Engineer: The site on this bacterial YmaF family protein sets glycine-rich strands beside tyrosines and long, positively charged side chains. How does a minibinder grip a surface that offers mostly backbone in one place and rings and charges in another?

The target sequence is: MIGGFHTHNFGGHTTINDNHRHSYGRQTSPEANVPGHVHSMIDITTLVDGHRHRISVKTGPSISTGNGHTHRYSGTTSFDDGHVHYFKGYTSRYPN

The starting binder is: MRKRRKVTAIITVNGKTTTIKGNTDDEDYVLSRVETAFKKGSGTLTATREPEDADDNDNDYDNLSFIGDVDNYKEALEMIRLIIRQ

Backbone model:
Amino acid sequence: MIGGFHTHNFGGHTTINDNHRHSYGRQTSPEANVPGHVHSMIDITTLVDGHRHRISVKTGPSISTGNGHTHRYSGTTSFDDGHVHYFKGYTSRYPN
Amino acid sequence: MRKRRKVTAIITVNGKTTTIKGNTDDEDYVLSRVETAFKKGSGTLTATREPEDADDNDNDYDNLSFIGDVDNYKEALEMIRLIIRQ
């Protein structure tokens, strides 16, 4: 595998709070593929109910998945329009 | 053990999209359906796990999401297992 820096895709839906939810998804920060590395996730949710939220978290450390790895993530969105949403999931895989 | 949760897998392989709905108590069903959908290639997987009751909206972080490319059915099954067993 060519080393250096890599990204993962991430995406999903938040929890339902204040009677709605948002979608999110993009690429993580680029990081070196070393044991236990993490990525930053910085995103802005879809527009729902007239507003958006911001996402800014770090993933958990790399988790082996056969010949590649993934990262678990979880977090709380920014406080906008009087509420927050919660999210968690796994990033896409990247081959080792 | 946690409550039963809804599992949805949306799979696109060779331009065809399959939606699979199941739950965390029926892992074998979900895995079998995902394997069948992916048999012939690589594609995308969108997988979610959500509370079964819509009124169980919650601050307990029981929603899980995965969106990404997978190279074959074995990778898709690995991701589904991670999502179901969390």

Analyst: The structures and binding effects here all come from computation, not measurement. The binder's fourth strand pairs with the target backbone at Lys88 and Tyr90, while its second helix lies against target Tyr90 and Arg93. Each round modifies the template, meaning the best design so far.

Engineer: What comes of Lys21→Glu in the binder's second strand together with Leu64→Ile in its fourth?

Analyst: Predicted affinity increases, and both replacements enter the template. Position 21 has no lasting contact with the target in either form. Leu64 rests against target Lys88, whereas isoleucine also reaches Tyr90, although binder Asn63 loses its packing against target Thr15. A beta-branched side chain suits a strand and may explain the gain, but neither replacement is tested alone.

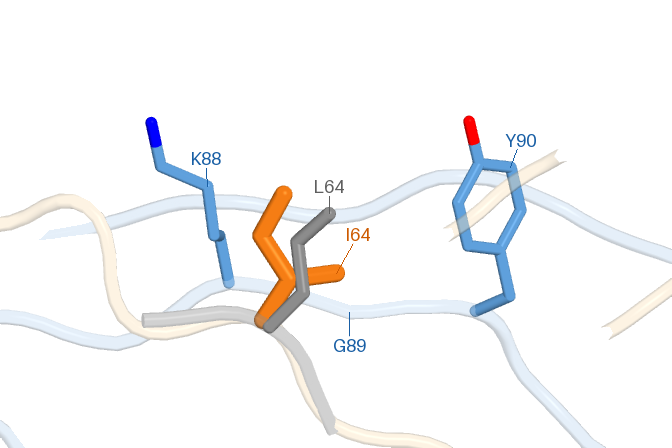
Leu64→Ile, with the old side chain in gray, the new one in orange, and target Lys88, Gly89 and Tyr90 in blue. Only one of the repeated predictions is pictured each time, with dashes for its possible hydrogen bonds; the discussion ignores those that don't recur across predictions.

Engineer: And Ser65→Asn, next along that strand?

Analyst: It is predicted to stabilize the complex and is carried forward. In the template, serine pairs through its backbone with target Lys88 and Tyr90. Asparagine keeps that pairing, sits against target Gly12, and hydrogen bonds to Tyr24 and the backbone of His13 and Lys88. Its amide both donates and accepts hydrogen bonds, which probably suits the accessible backbone around a glycine.

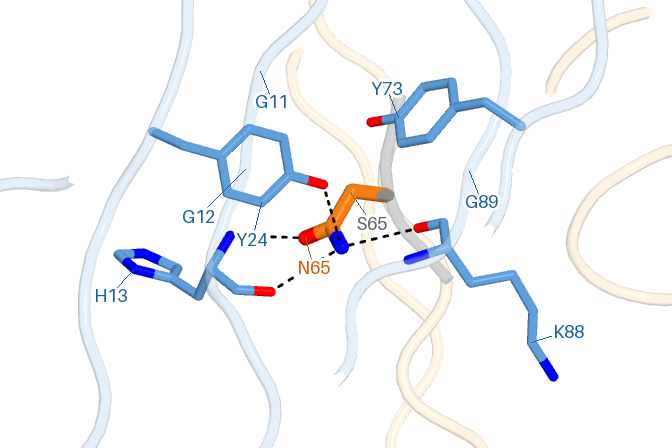
Ser65→Asn among target Gly12, His13, Tyr24 and Lys88.

Engineer: What does Asp60→Asn do in the loop before that strand?

Analyst: Predicted affinity decreases, so the template keeps aspartate. Asp60 has no persistent partner, while asparagine touches target Thr15, so the contacts do not explain the loss. Removing a negative charge near a basic site may contribute.

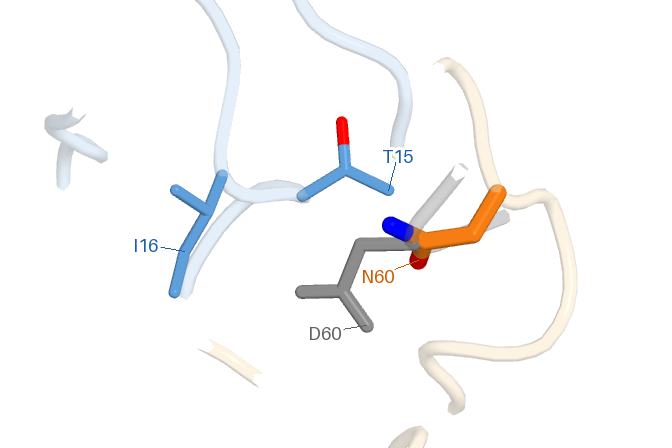
Asp60→Asn beside target Thr15 and Ile16.

Engineer: How about Gly68→Ala in the fourth strand?

Analyst: That design is predicted to bind far worse and is dropped. Glycine only grazes target Ser92, and alanine finds no stable contact. The binder shifts: its Asp62 gains a salt bridge to target Arg72, but its Asn63, Ile64 and Asn65 lose contacts with target Thr14, Lys88 and Gly12, respectively. The original arrangement may need glycine's small size or backbone freedom.

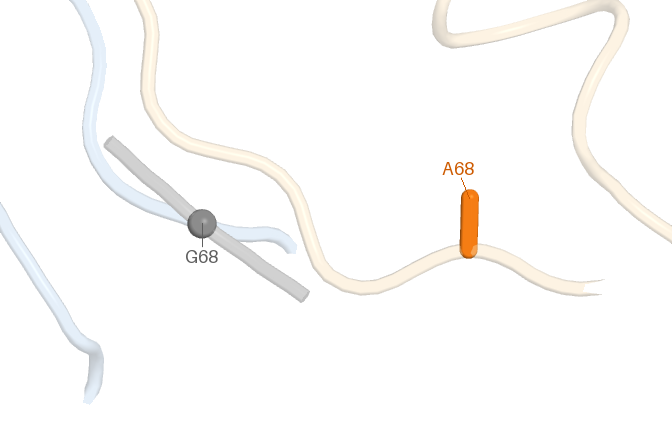
Gly68→Ala, with the old binder laid onto the new pose.

Engineer: In the second helix, what follows from Met79→Asp?

Analyst: Predicted affinity falls sharply, and methionine stays. Its flexible, nonpolar chain lies against target Tyr90 and Arg93. Aspartate instead forms a salt bridge with target Arg72 and a hydrogen bond to Tyr90, but the binder moves and loses contacts elsewhere, including the bridge from its Glu50 to target Arg21. The new polar bonds apparently cannot repay the lost packing and the displacement.

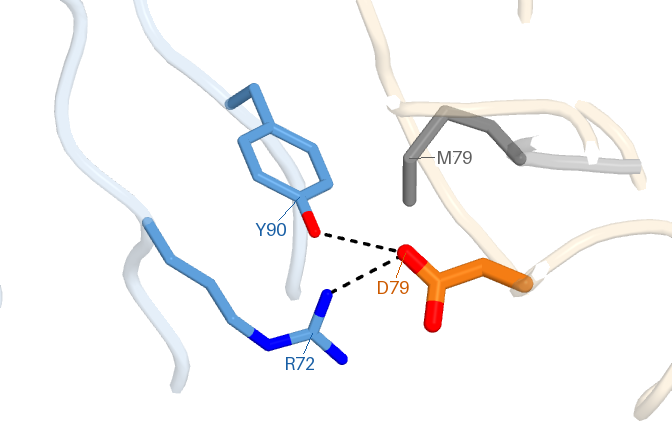
Met79→Asp near target Arg72 and Tyr90, with the old binder laid onto the new pose.

Engineer: What about Asn65→Asp?

Analyst: It is predicted to destabilize the complex greatly, so Asn65 remains. Aspartate preserves the strand pairing and the contacts with target Gly12 and His13, but loses the side-chain hydrogen bonds to Tyr24 and the Lys88 backbone. The shapes are nearly identical, which points to chemistry: a carboxylate cannot donate to a backbone carbonyl, and its charge is costly to bury.

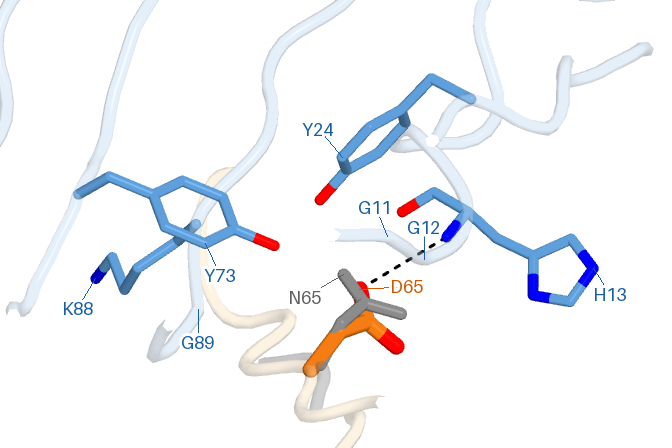
Asn65→Asp among target Gly12, His13, Tyr24 and Lys88.

Engineer: And if Asn65→Asp comes with Ile64→Leu?

Analyst: Predicted binding is again far worse than the template's, and neither is kept. Isoleucine lies against target Lys88 and Tyr90, while leucine merely brushes Tyr90. Asp65 gives up the asparagine's network and pairs its backbone with target Ser92, suggesting that the strand slips out of register. Aspartate alone already carries a large penalty, so leucine's share is unclear.

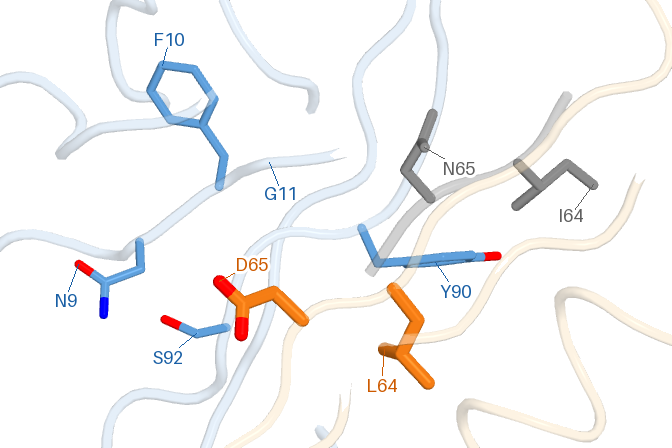
Asn65→Asp and Ile64→Leu near target Gly11, Tyr90 and Ser92, with the old binder laid onto the new pose.

Engineer: How does a round with Ile67→Tyr in the strand and Leu82→Trp in the helix fare?

Analyst: There is a large decrease in predicted affinity, and the template stands. Ile67 ordinarily covers target Gly11, and Leu82 meets target Tyr90. With both aromatic replacements, the binder cannot be placed reliably, so there are no new contacts to interpret. Crowding is plausible, but this round cannot assign it to either position.

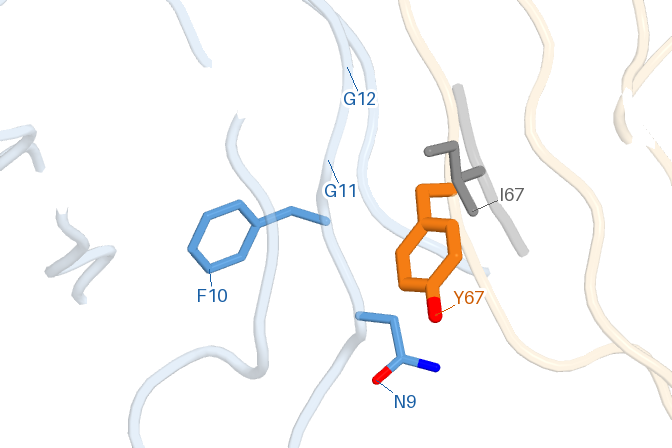
Ile67→Tyr beside target Asn9, Phe10, Gly11 and Gly12.

Engineer: What happens with Phe66→Leu and Ile67→Leu, neighbours in the strand?

Analyst: The pair is predicted to destabilize the complex severely and is discarded. Phenylalanine spans target Tyr90, Thr91 and Ser92, whereas Leu66 holds nothing consistently. Leu67 leaves target Gly11 and only skims Asn9 and Ser92. The binder shifts, and its Asn65 loses the bond to target Tyr24. Losing the broad ring is a plausible cause, though the two effects are not separated.

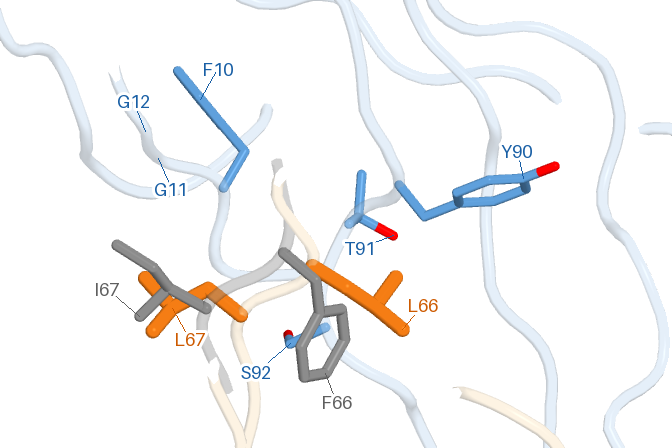
Phe66→Leu and Ile67→Leu with target Gly11, Tyr90, Thr91 and Ser92.

Engineer: What is the effect of Glu75→Asp in the helix?

Analyst: Predicted affinity is about the same, and the template retains glutamate. Either acid lies against target Arg93 and forms a salt bridge with it. The flexible arginine can probably accommodate the shorter partner.

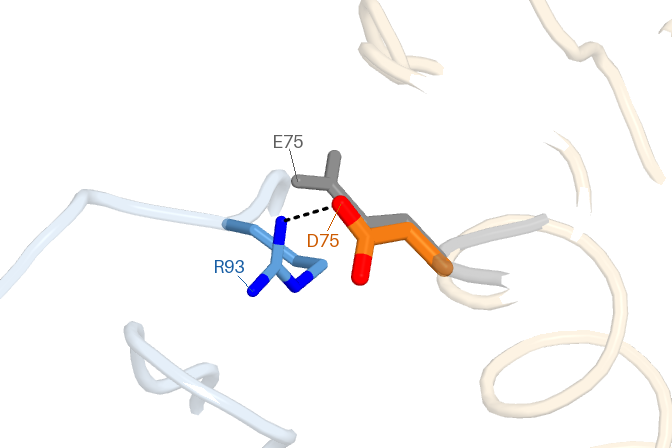
Glu75→Asp beside target Arg93.

Engineer: And Ile67→Lys in the strand?

Analyst: Predicted binding is essentially unchanged, so isoleucine stays. Both residues rest on target Gly11. Lysine's methylene chain may supply a similar nonpolar surface while leaving its charged tip in water.

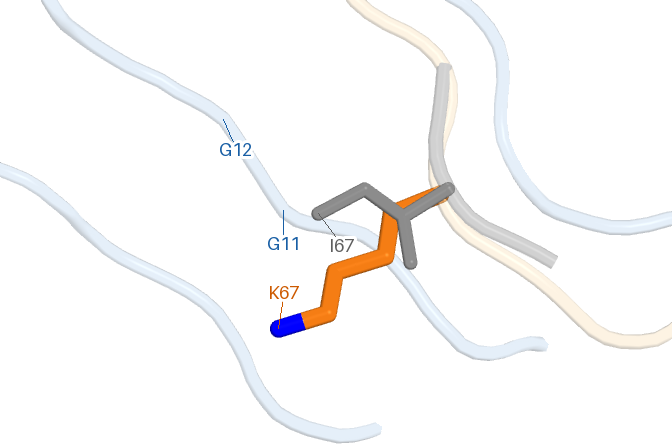
Ile67→Lys beside target Gly11 and Gly12.

Engineer: Back in the loop, what does Asp60→Trp give?

Analyst: The design is predicted to bind worse and is set aside. Tryptophan lies against target Thr15 and Tyr86, where aspartate has no lasting contact. As with asparagine, added contact accompanies a poorer result. Both replacements remove the acid, so its charge or its influence on loop shape may matter.

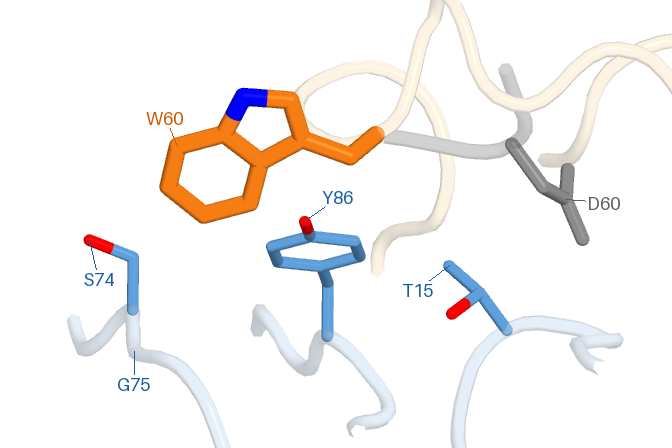
Asp60→Trp near target Thr15 and Tyr86, with the old binder laid onto the new pose.

Engineer: How does the strand take Asn65→Lys?

Analyst: Predicted affinity drops steeply, and the replacement is rejected. Asparagine's bonds to target His13, Tyr24 and Lys88 give way to a complex with no dependable geometry. Lysine can donate hydrogen bonds, but it is probably too long for this spot and brings a charge where a neutral amide fits.

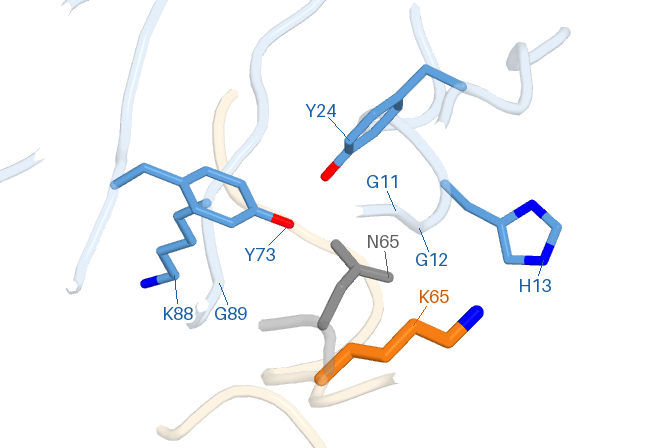
Asn65→Lys with target Gly12, His13, Tyr24 and Lys88.

Engineer: What about Glu50→Gly in the third strand?

Analyst: It is predicted to destabilize the complex, so glutamate is retained. The salt bridge to target Arg21 disappears, and glycine puts nothing in its place. That lost charge pair is the simplest explanation, though glycine may also loosen the strand.

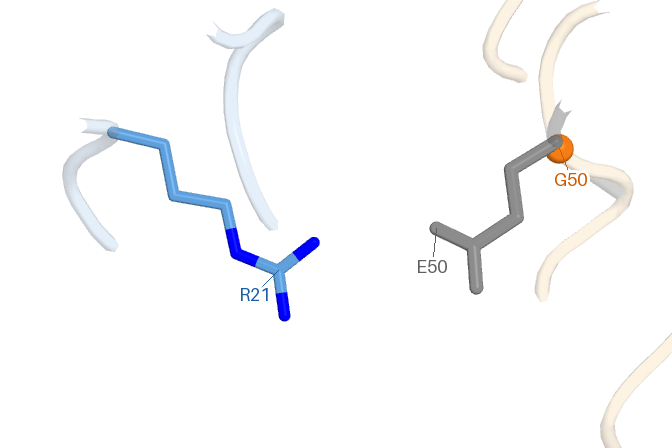
Glu50→Gly near target Arg21.

Engineer: Suppose Ile67→Tyr is paired with Leu82→Tyr?

Analyst: Predicted affinity decreases, and neither enters the template. Tyr67 extends the contact at target Gly11 to Asn9 and Phe10, and Tyr82, like leucine, meets target Tyr90. However, binder Met79 loses its packing against target Arg93. The penalty is smaller than with Tyr67 and Trp82, so in this background position 82 tolerates tyrosine better than tryptophan, perhaps because of size. The effect of Tyr67 alone is unknown.

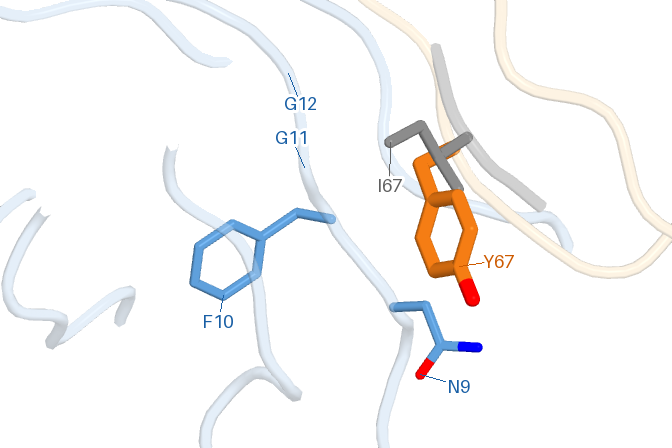
Ile67→Tyr with target Asn9, Phe10 and Gly11.

Engineer: What do Asn57→Gln in the loop and Gln86→Arg at the binder's C-terminus do together?

Analyst: That design is predicted to bind much worse, leaving the template as it is. Asn57 makes only glancing contact with target Ile16, while Gln86 hydrogen bonds to target Arg72 and Tyr90. The variant has no trustworthy placement. Repulsion between the new arginine and target Arg72 is a reasonable guess, but Gln57 could contribute too.

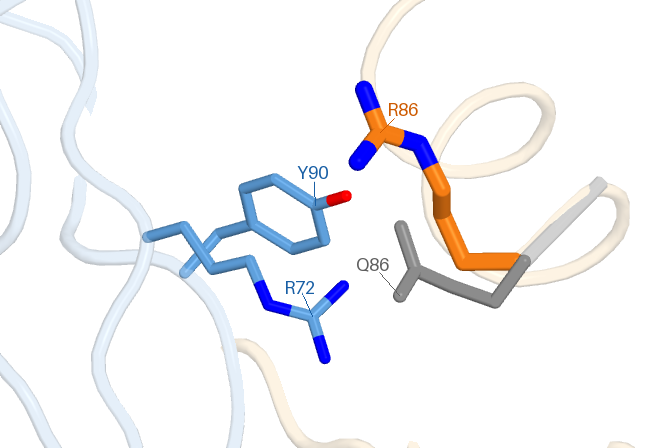
Gln86→Arg near target Arg72 and Tyr90.

Engineer: And Glu50→Phe?

Analyst: A large loss of predicted affinity follows, and Glu50 stays. Phenylalanine forfeits the bridge to target Arg21 and finds no regular partner. Glycine loses the same bridge at less cost, so the contacts do not explain the difference. The bulky ring may be awkward to accommodate.

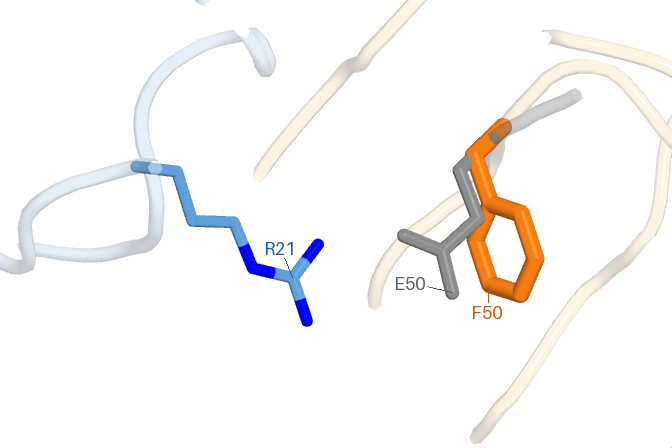
Glu50→Phe near target Arg21.

Engineer: What does Gln86→Asp do?

Analyst: It is predicted to bind better and becomes the template. Aspartate preserves glutamine's packing and hydrogen bond with target Tyr90, while the hydrogen bond to target Arg72 becomes a salt bridge. The gain probably comes from adding a complementary charge without sacrificing the existing fit.

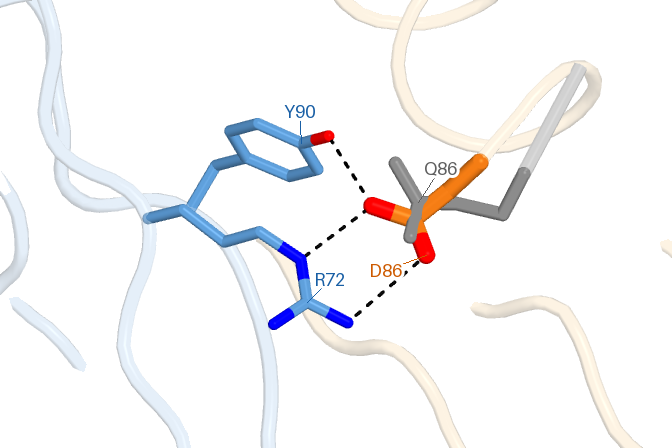
Gln86→Asp beside target Arg72 and Tyr90.

Engineer: Which design comes out best overall?

Analyst: The one carrying Lys21→Glu, Leu64→Ile, Ser65→Asn and Gln86→Asp. It is predicted to bind far better than the start, and its interface is modelled with confidence.

Its sequence is: MRKRRKVTAIITVNGKTTTIEGNTDDEDYVLSRVETAFKKGSGTLTATREPEDADDNDNDYDNINFIGDVDNYKEALEMIRLIIRD

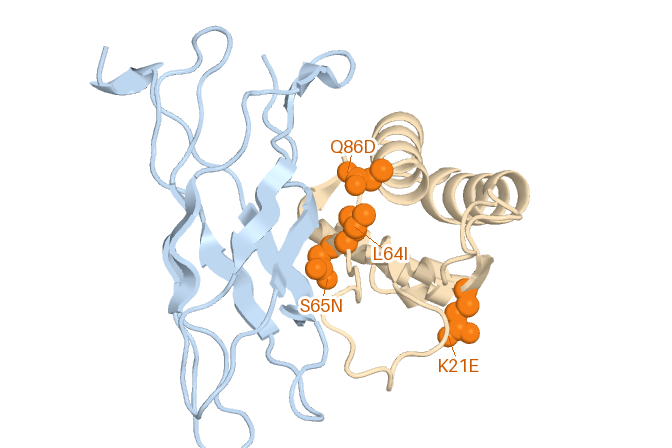
The whole final complex, with the target in pale blue, the binder in pale orange, and side chains that differ from the start as orange spheres.

Engineer: So what does this target want from a binder?

Analyst: The predictions favor a strand paired with target Lys88 and Tyr90, carrying a neutral amide at binder position 65 to bond with target Tyr24 and the nearby backbone. Around target Tyr90, they favor nonpolar packing from binder Ile64, Phe66, Met79 and Leu82, though only Met79 is tested alone. Acids at binder positions 50, 75 and 86 meet target Arg21, Arg93 and Arg72, respectively. Position 75 accepts either acid, and position 67 accepts lysine as well as isoleucine.

On the binder, the predictions argue against a charge of either sign at 65, an aspartate at 79, and giving up Glu50, Asp60 or Gly68. They also disfavor the combinations that put aromatics at 67 and 82, leucines at 66 and 67, or glutamine at 57 with arginine at 86. Extra contact alone is a poor guide: the favored designs match the target's hydrogen bonding groups and charges while keeping the strand pairing and helix packing in place.